The target is a PHP domain-containing protein from the DPANN group, possibly a single domain of it: MIDFVLNKNLIKYSKDFGFSNIYCIDDLRVVEGKNEKINRKAVEDKNNNLLYGLEKFGIKDKIHYRDSGLNQVLCKLAKKNNVKIGFSFSDVLNSNEEKSVILGRMVQNVKLCNKYKVDMIIGSFAKSKYEMKSGKDLVAFGKLIGMKKIWNEKIDSFFKDEGLMLKRIK

The starting design is a 70-residue minibinder: QISAEYREFIRAVVEQYKAQKKDDGEVDEEEFKKFARRINRLFLPDEDEDELMSAFIELAEEELGFDFSN

The two are predicted to dock like this:
Amino acid sequence: MIDFVLNKNLIKYSKDFGFSNIYCIDDLRVVEGKNEKINRKAVEDKNNNLLYGLEKFGIKDKIHYRDSGLNQVLCKLAKKNNVKIGFSFSDVLNSNEEKSVILGRMVQNVKLCNKYKVDMIIGSFAKSKYEMKSGKDLVAFGKLIGMKKIWNEKIDSFFKDEGLMLKRIK
Amino acid sequence: QISAEYREFIRAVVEQYKAQKKDDGEVDEEEFKKFARRINRLFLPDEDEDELMSAFIELAEEELGFDFSN
């Protein structure tokens, strides 16, 4: 299993948390979700690997989860362009008064991804060691929110299947 | 003692636990308590474990209709 982090200094903890590899998003073509325009542009660009964290932006004034950051159009584009949808454990962890709203939006987005067969990842997206979780805990959470298939669960490298993603320059 | 937001989060988590079981049958109480302890450790580590567990059980049995078979 692999994880995704926001701080490259956390990569060294991969074995401690049960990951084959940890990737810092700064080293990948990854987009953080924010608003409809950014999210659409992210899934229209086939060079993007991942769009993540859709459930916490542009919706702070709403108490309902219907505006979850994803819809049928975005799912069809993500599937077409092979852009993965990522779910951030840290977004729930760091939410003080919005945990139930973010969870409900995650559940809705997982249902959409299942329906349109969009590849989903679950990750910590940690900024500090305190936000890191074991691979088993991340998988258990992904299943709780309804993921039928967790793309990053049974792989050892983000680039291993990458006849198409050859340009990893160290 | 737990906040209204944490109670709403626990409710949402228990609803998802029920939805993912799909069997509509009896729920093993010890299995449910293990799940609840995992959620508490992962998301609510600064809260009183006994109060959080009481909220999980109350929401499961009284509000969401769980039937613990053990």

The site is a largely helical surface where the target's hydrophobic Phe89, Val92, Leu103, Phe141 and Leu144 lie among charged residues such as Lys99, Lys133 and Asp137. The binder meets it with its first two helices. Below, residues numbered above 70 are the target's and all others are the binder's.

Every structure and outcome here is computed, and none comes from experiment. Each variant is built on and compared with the template, the best design up to that point.

## Variant 1

E8K and F9D alter helix 1, where Glu8 grazes Ser100 and Phe9 packs against Val92, Lys99 and Leu103. F43Y adds a hydroxyl to a helix 2 ring lying on Phe89, Val92, Leu93 and Phe141. The variant is predicted to bind far worse and has no reliable pose. Burying a charge and a hydroxyl against nonpolar surface is probably costly.

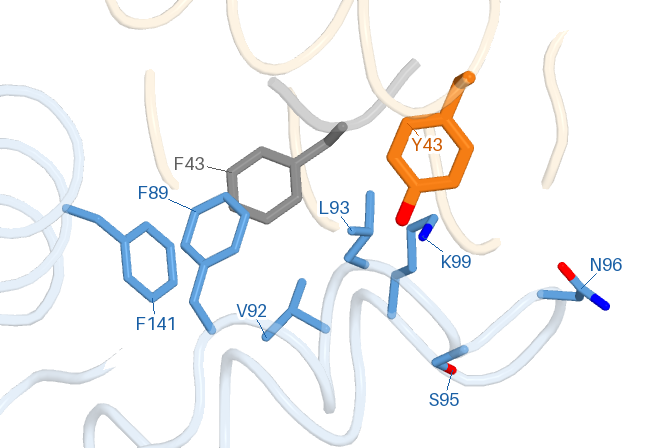
F43Y near Phe89, Val92, Leu93 and Phe141, overlaid on the template's pose, with the old side chain gray, the new one orange and the target blue. Here and below, any dashes link polar atoms that lie close in one sampled model; only those that persist from model to model count as bonds in the text.

## Variant 2

E8A removes the acid beside Ser100, and V13L lengthens a helix 1 residue that scarcely reaches Leu103 and Leu144. This variant comes out ahead in the prediction and becomes the template. Ala8 still only grazes Ser100, but Leu13 now packs on Leu103. That added hydrophobic contact may explain the gain, although both new residues also favor a helix.

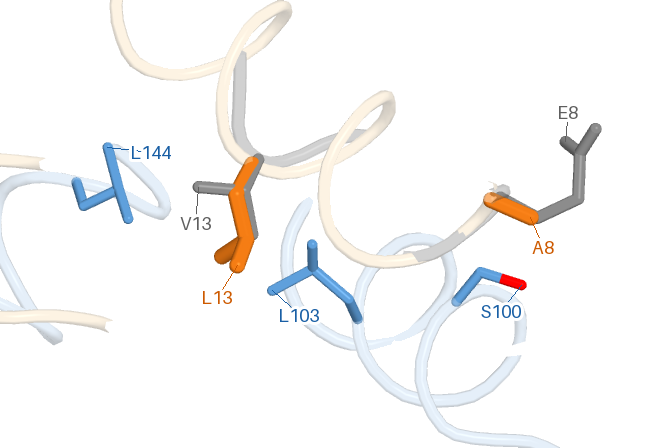
V13L and E8A with Ser100, Leu103 and Leu144.

## Variant 3

Q16R replaces a helix 1 glutamine that rests on Val107 and Leu144 and hydrogen-bonds to the Leu144 backbone. L42I reshapes a helix 2 leucine that contacts Phe89, Lys133 and Asp137. The result is expected to be a much weaker binder, and its placement is uncertain. Arginine may be too long to preserve the hydrogen bond, though isoleucine could also contribute.

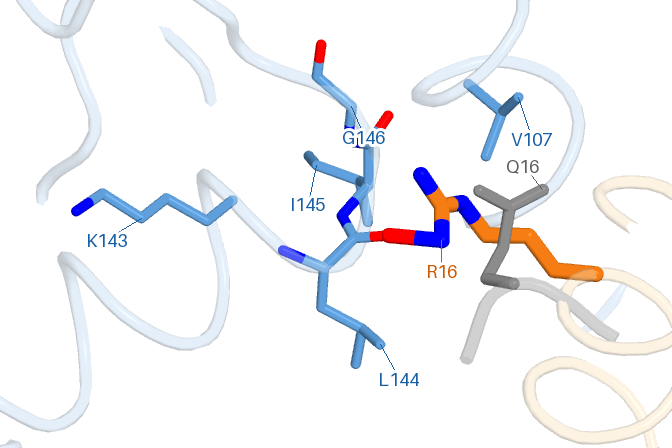
Q16R beside Val107 and Leu144.

## Variant 4

R38W replaces a helix 2 arginine that forms a salt bridge with Asp137 and packs on Ala140. F43L shrinks the ring against Phe89, Val92 and Leu93, and M53V alters a helix 3 residue with no steady target contact. The variant is predicted to bind better, and all three substitutions enter the template.

Trp38 hydrogen-bonds to Asp137 and covers Ala140 and Phe141, while Leu43 trades Leu93 for Phe141 and Val53 still makes no steady contact. Phe9 gains Ser100, and Arg41 loses its own salt bridge to Asp137. Tryptophan's pairing of a broad ring with a hydrogen-bond donor plausibly suits this mixed surface, but its share is not isolated.

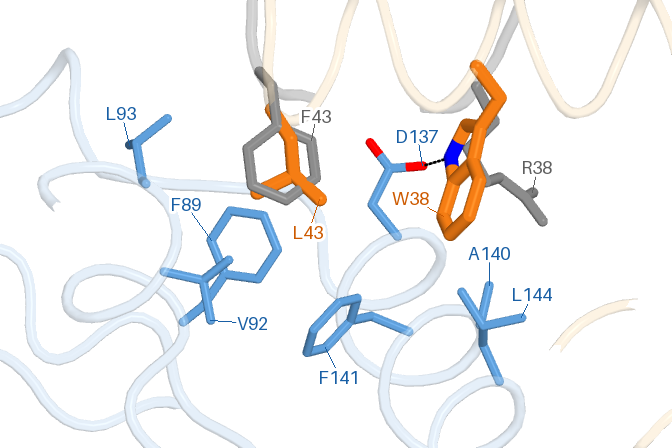
F43L and R38W among Phe89, Val92, Asp137, Ala140 and Phe141.

## Variant 5

A8S and A12Y change helix 1 alanines that lightly touch Ser100 and Leu103, respectively, while Q16I removes the amide bonded to Leu144. The variant falls far behind in the prediction. Tyr12 packs on Leu103 and Gly104, Ile16 on Leu103 and Leu144, and Trp38 reaches Leu144. The new packing apparently cannot make up for the lost hydrogen bond and Val107 contact.

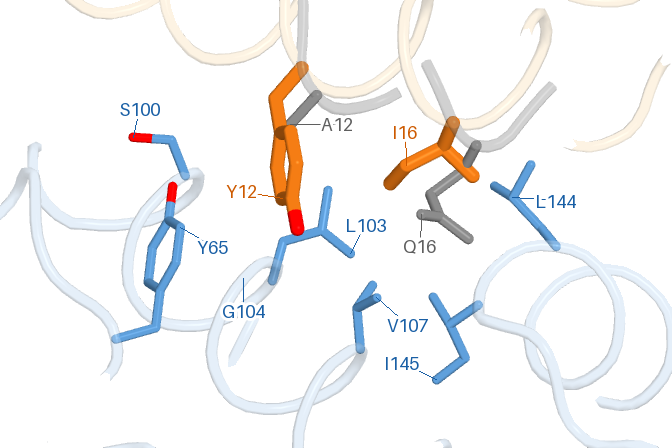
Q16I and A12Y near Leu103, Gly104, Val107 and Leu144.

## Variant 6

Q16S shortens the glutamine on Val107 and Leu144, and L43V shortens the leucine on Phe89, Val92 and Phe141. A weaker binder is expected. Ser16 keeps only its Leu144 packing and Val43 only Phe89, although Ala12 now settles against Leu103. Both side chains seem too short to span their sites.

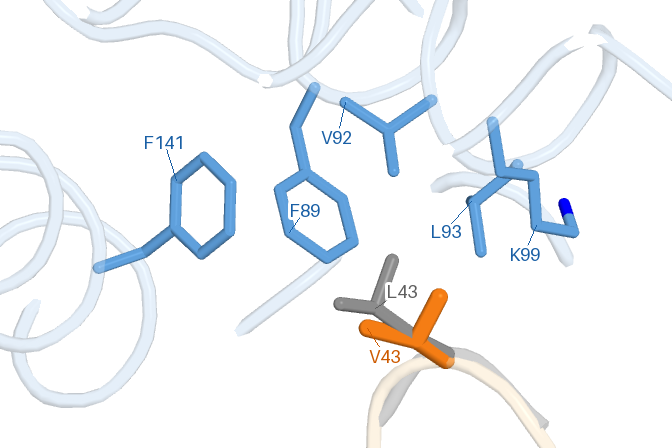
L43V facing Phe89, Val92 and Phe141.

## Variant 7

Q20K puts a charge where helix 1 rests on Leu144. L42Y enlarges the leucine on Phe89, Lys133 and Asp137, whose backbone also hydrogen-bonds to Lys133. Predicted binding is far worse, with no dependable arrangement of the chains. Tyrosine may crowd its site, or lysine may sit poorly beside Leu144.

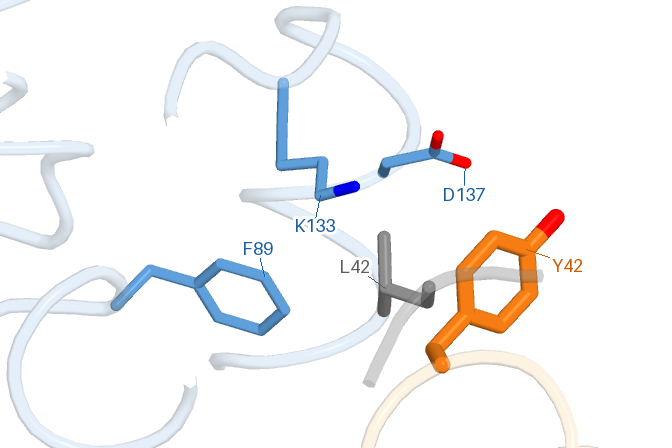
L42Y with Phe89, Lys133 and Asp137.

## Variant 8

L13M changes the contact with Leu103, while L42V and L43K change the neighboring leucines that share Phe89. The variant comes out far behind in the prediction, without a convincing pose. Lys43 is the likeliest cause, since it would place a charge among Phe89, Val92 and Phe141.

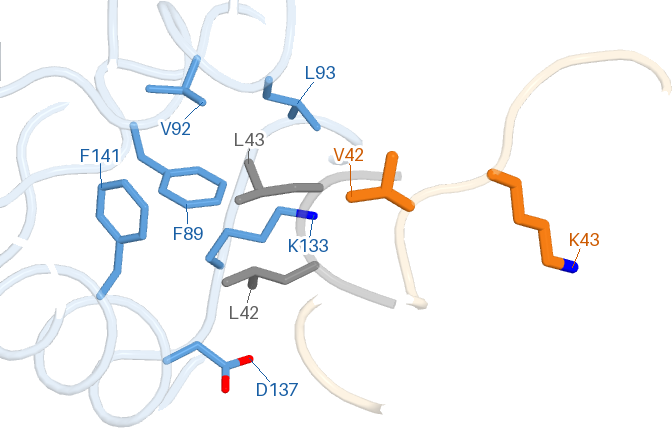
L42V and L43K near Phe89, Val92 and Phe141, overlaid on the template's pose.

## Variant 9

F9L replaces the ring on Val92, Lys99, Ser100 and Leu103, and L42V trims the leucine on Phe89, Lys133 and Asp137. The variant is predicted to bind about as well as the template, which is retained. Leu9 holds only Lys99 and Ser100. Val42 keeps Phe89, Asp137 and the backbone bond to Lys133, and Arg41 regains its salt bridge. Both positions appear to tolerate a somewhat smaller hydrophobe, which casts further suspicion on Lys43 in variant 8.

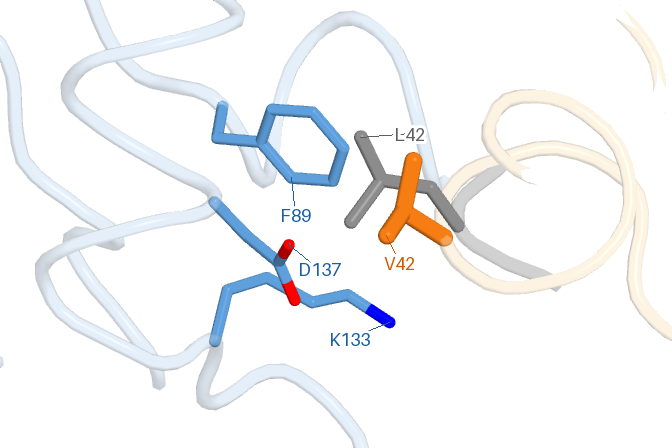
L42V beside Phe89, Lys133 and Asp137.

## Variant 10

F9S, A12S and L43S place serine at two positions facing Leu103 and one facing Phe89, Val92 and Phe141. This is expected to be a far weaker binder, and no trustworthy pose emerges. Small polar side chains at 9 and 43 probably strip hydrophobic packing from both helices at once.

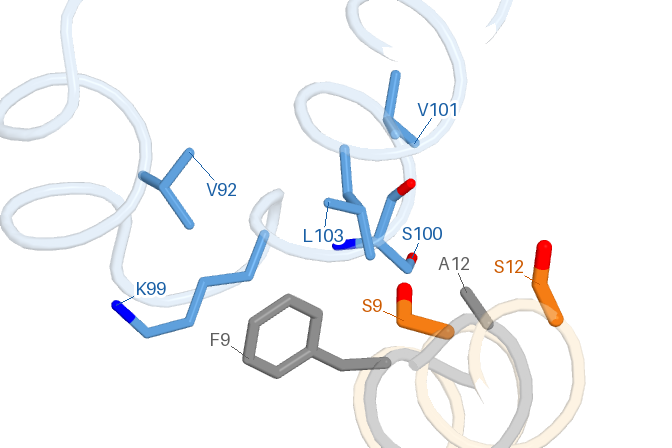
F9S and A12S near Val92, Lys99 and Leu103, overlaid on the template's pose.

## Variant 11

E5A removes the helix 1 side chain lying on Glu97. Q16N and F35V shorten two residues that meet Leu144, from helices 1 and 2, respectively. The variant is predicted to bind much worse and cannot be placed with confidence. Asparagine keeps the amide but may not reach the Leu144 backbone, and valine offers less cover than phenylalanine.

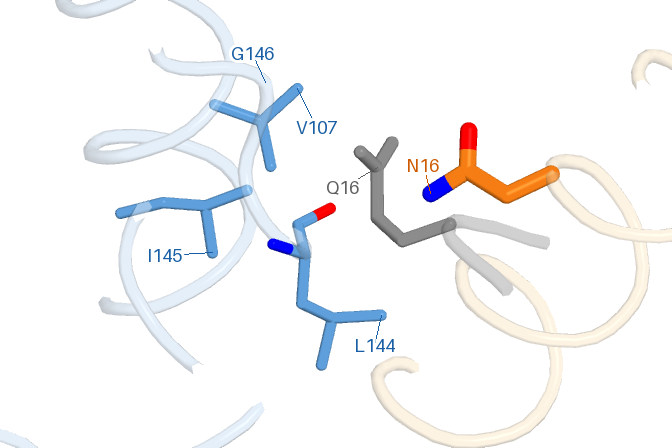
Q16N by Val107 and Leu144, overlaid on the template's pose.

## Variant 12

L13W and Q16Y bring large rings to positions contacting Leu103, Val107 and Leu144, while Y17V takes one from a helix 1 position that just brushes Leu144. The prediction puts this variant far behind and leaves its pose unresolved. Rings one helical turn apart may crowd the interface, and the Gln16 amide is again missing.

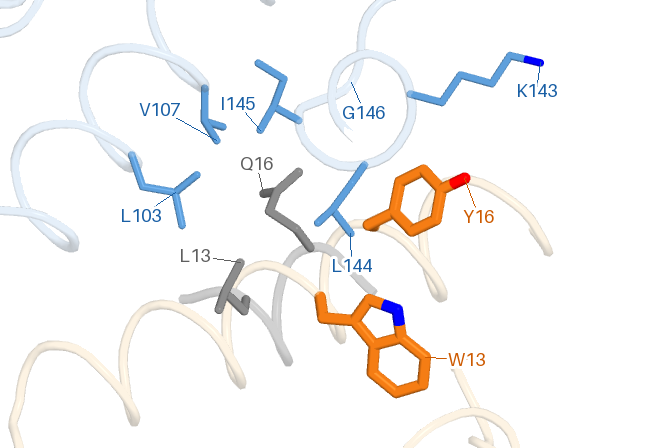
Q16Y and L13W near Leu103, Val107 and Leu144, overlaid on the template's pose.

## Variant 13

Y6F and Y17F each remove a hydroxyl from a helix 1 tyrosine, one now barely meeting Asn96 and the other Leu144. The variant is expected to be a much weaker binder, with no reliable pose. Such marginal contacts do not explain the result, though the hydroxyls might support the binder's own fold.

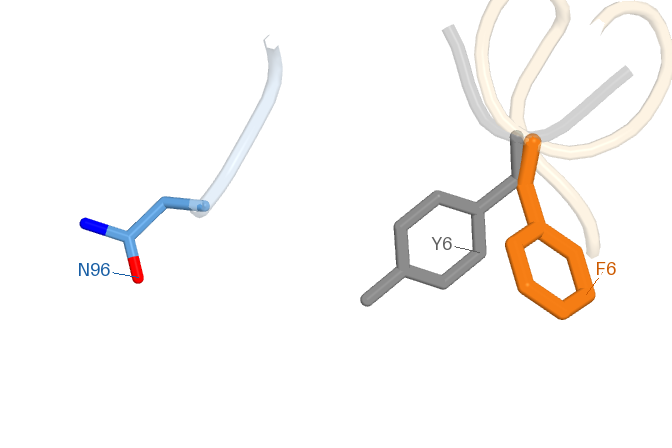
Y6F next to Asn96.

## Variant 14

E5L replaces the glutamate against Glu97, and A8P puts proline near Ser100. The variant comes out roughly level in the prediction, so the template stands. Leu5 packs on both Asn96 and Glu97, while Pro8 still only grazes Ser100. This early part of helix 1 seems permissive, even toward a residue that usually disrupts helices.

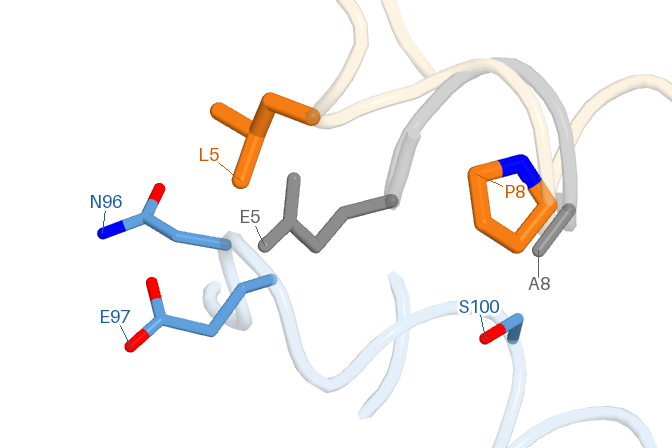
E5L and A8P with Asn96, Glu97 and Ser100.

## Variant 15

Q20L changes a contact with Leu144, W38F replaces the indole on Asp137, Ala140 and Phe141, and F56L alters a helix 3 residue without steady target contact. Binding is predicted to be far worse. Leu20 and Phe38 keep the former packing, but the hydrogen bond to Asp137 disappears and Leu43 loses Val92. Arg41 pairs with Asp137, and Leu42 reaches Phe141. The missing indole donor may matter, as may altered packing within the binder.

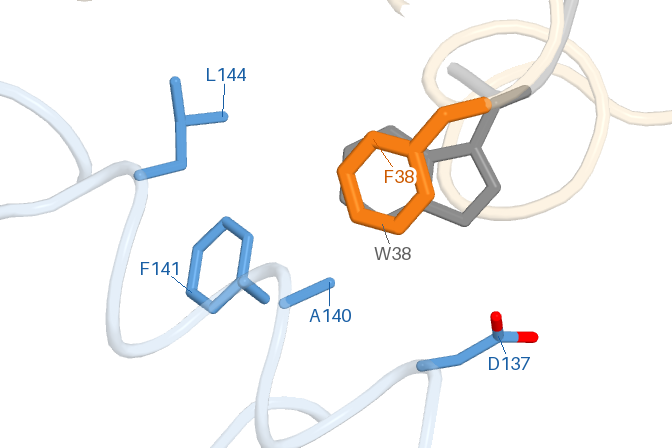
W38F against Asp137, Ala140 and Phe141.

## Variant 16

W38F again removes the donor to Asp137, now with L42A cutting back the leucine on Phe89, Lys133 and Asp137. This variant lands far behind in the prediction. Phe38 packs on Asp137, Ala140 and Phe141 without a hydrogen bond, and Ala42 retains only its backbone bond to Lys133. Arg41 again bridges to Asp137, which seemingly cannot offset these losses.

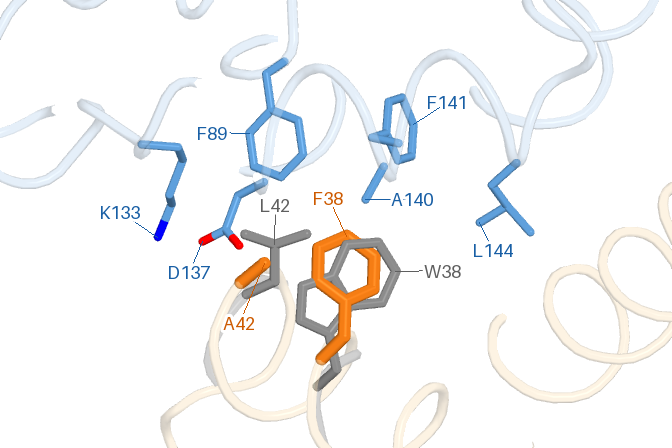
W38F and L42A near Phe89, Lys133, Asp137 and Phe141.

## Variant 17

F9E puts an acid in place of the ring on Val92 and Leu103, while Q16I and Y17M change residues that bond to and brush Leu144, respectively. A far weaker binder is expected, and the pose is uncertain. A buried charge at 9 and the lost hydrogen bond at 16 are both plausible causes.

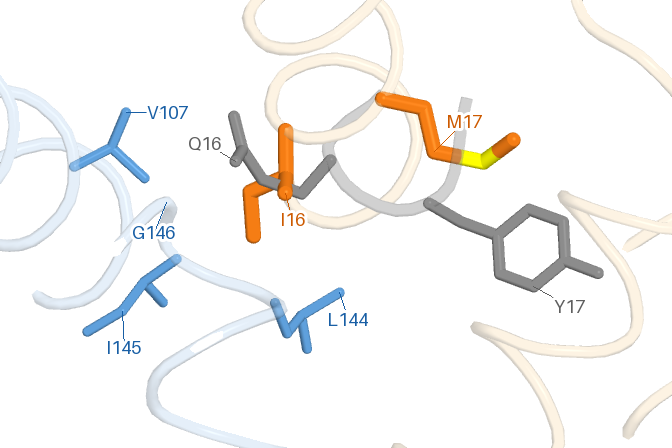
Q16I and Y17M beside Val107 and Leu144.

## Variant 18

E5V alters the contact with Glu97, and L42K replaces the leucine between Phe89, Lys133 and Asp137. The variant is predicted to bind much worse and lacks a credible pose. Since position 5 accepted leucine, Lys42 is the stronger suspect. Although Asp137 is close, its charge would also lie beside Lys133 and the Phe89 ring.

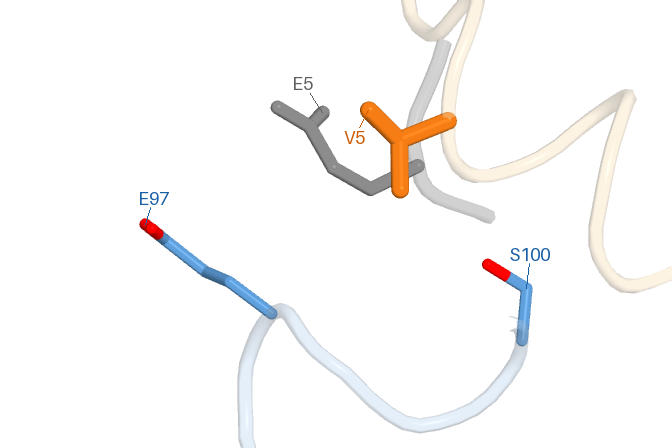
E5V near Glu97 and Ser100, overlaid on the template's pose.

## Variant 19

L13M changes the leucine on Leu103, R41H a helix 2 arginine that grazes Lys133, and L42A the leucine on Phe89, Lys133 and Asp137. The variant comes out far behind in the prediction, with no settled placement. Lost packing at 42 would agree with variant 16, though the other substitutions may contribute.

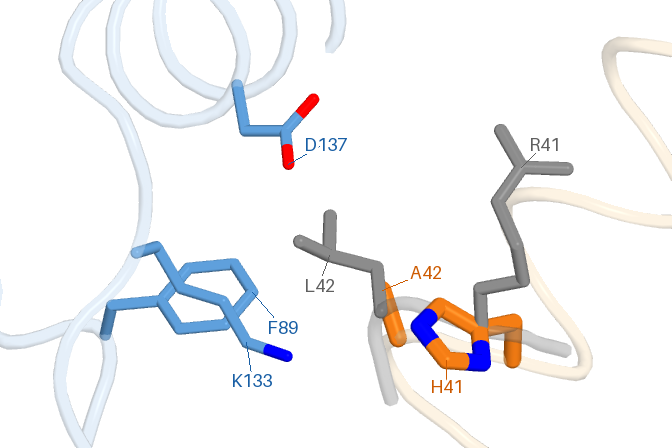
L42A and R41H with Phe89, Lys133 and Asp137.

## The resulting design

The best design is variant 4, which carries E8A, V13L, R38W, F43L and M53V: QISAEYRAFIRALVEQYKAQKKDDGEVDEEEFKKFARWINRLLLPDEDEDELVSAFIELAEEELGFDFSN

It is predicted to bind far better than the starting design, through a confidently modelled interface.

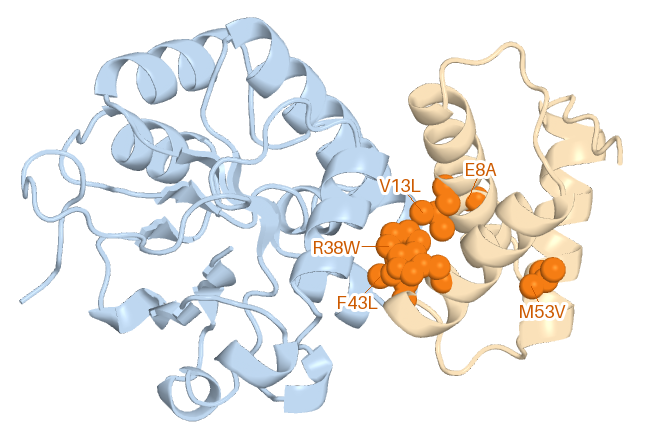
The final complex, with the target pale blue, the binder pale orange and the side chains that differ from the start as orange spheres.

The predictions favor hydrophobic cover across this site, along with a few well-placed hydrogen bonds. On helix 1, that means phenylalanine or leucine at 9 and leucine at 13 against Leu103. Glutamine is favored at 16, where it bonds to the backbone of Leu144, a residue also covered by Gln20 and Phe35. On helix 2, the preferred residues are tryptophan at 38 to span Asp137, Ala140 and Phe141, leucine or valine at 42 against Phe89, and leucine at 43 against Phe89, Val92 and Phe141.

Because substitutions always came in groups, individual effects remain inferences. With that caution, the predictions argue against charged or very small side chains at 9, 42 and 43, bulky rings at 12 and 13, replacing Gln16 or Trp38, and removing the Tyr6 and Tyr17 hydroxyls together.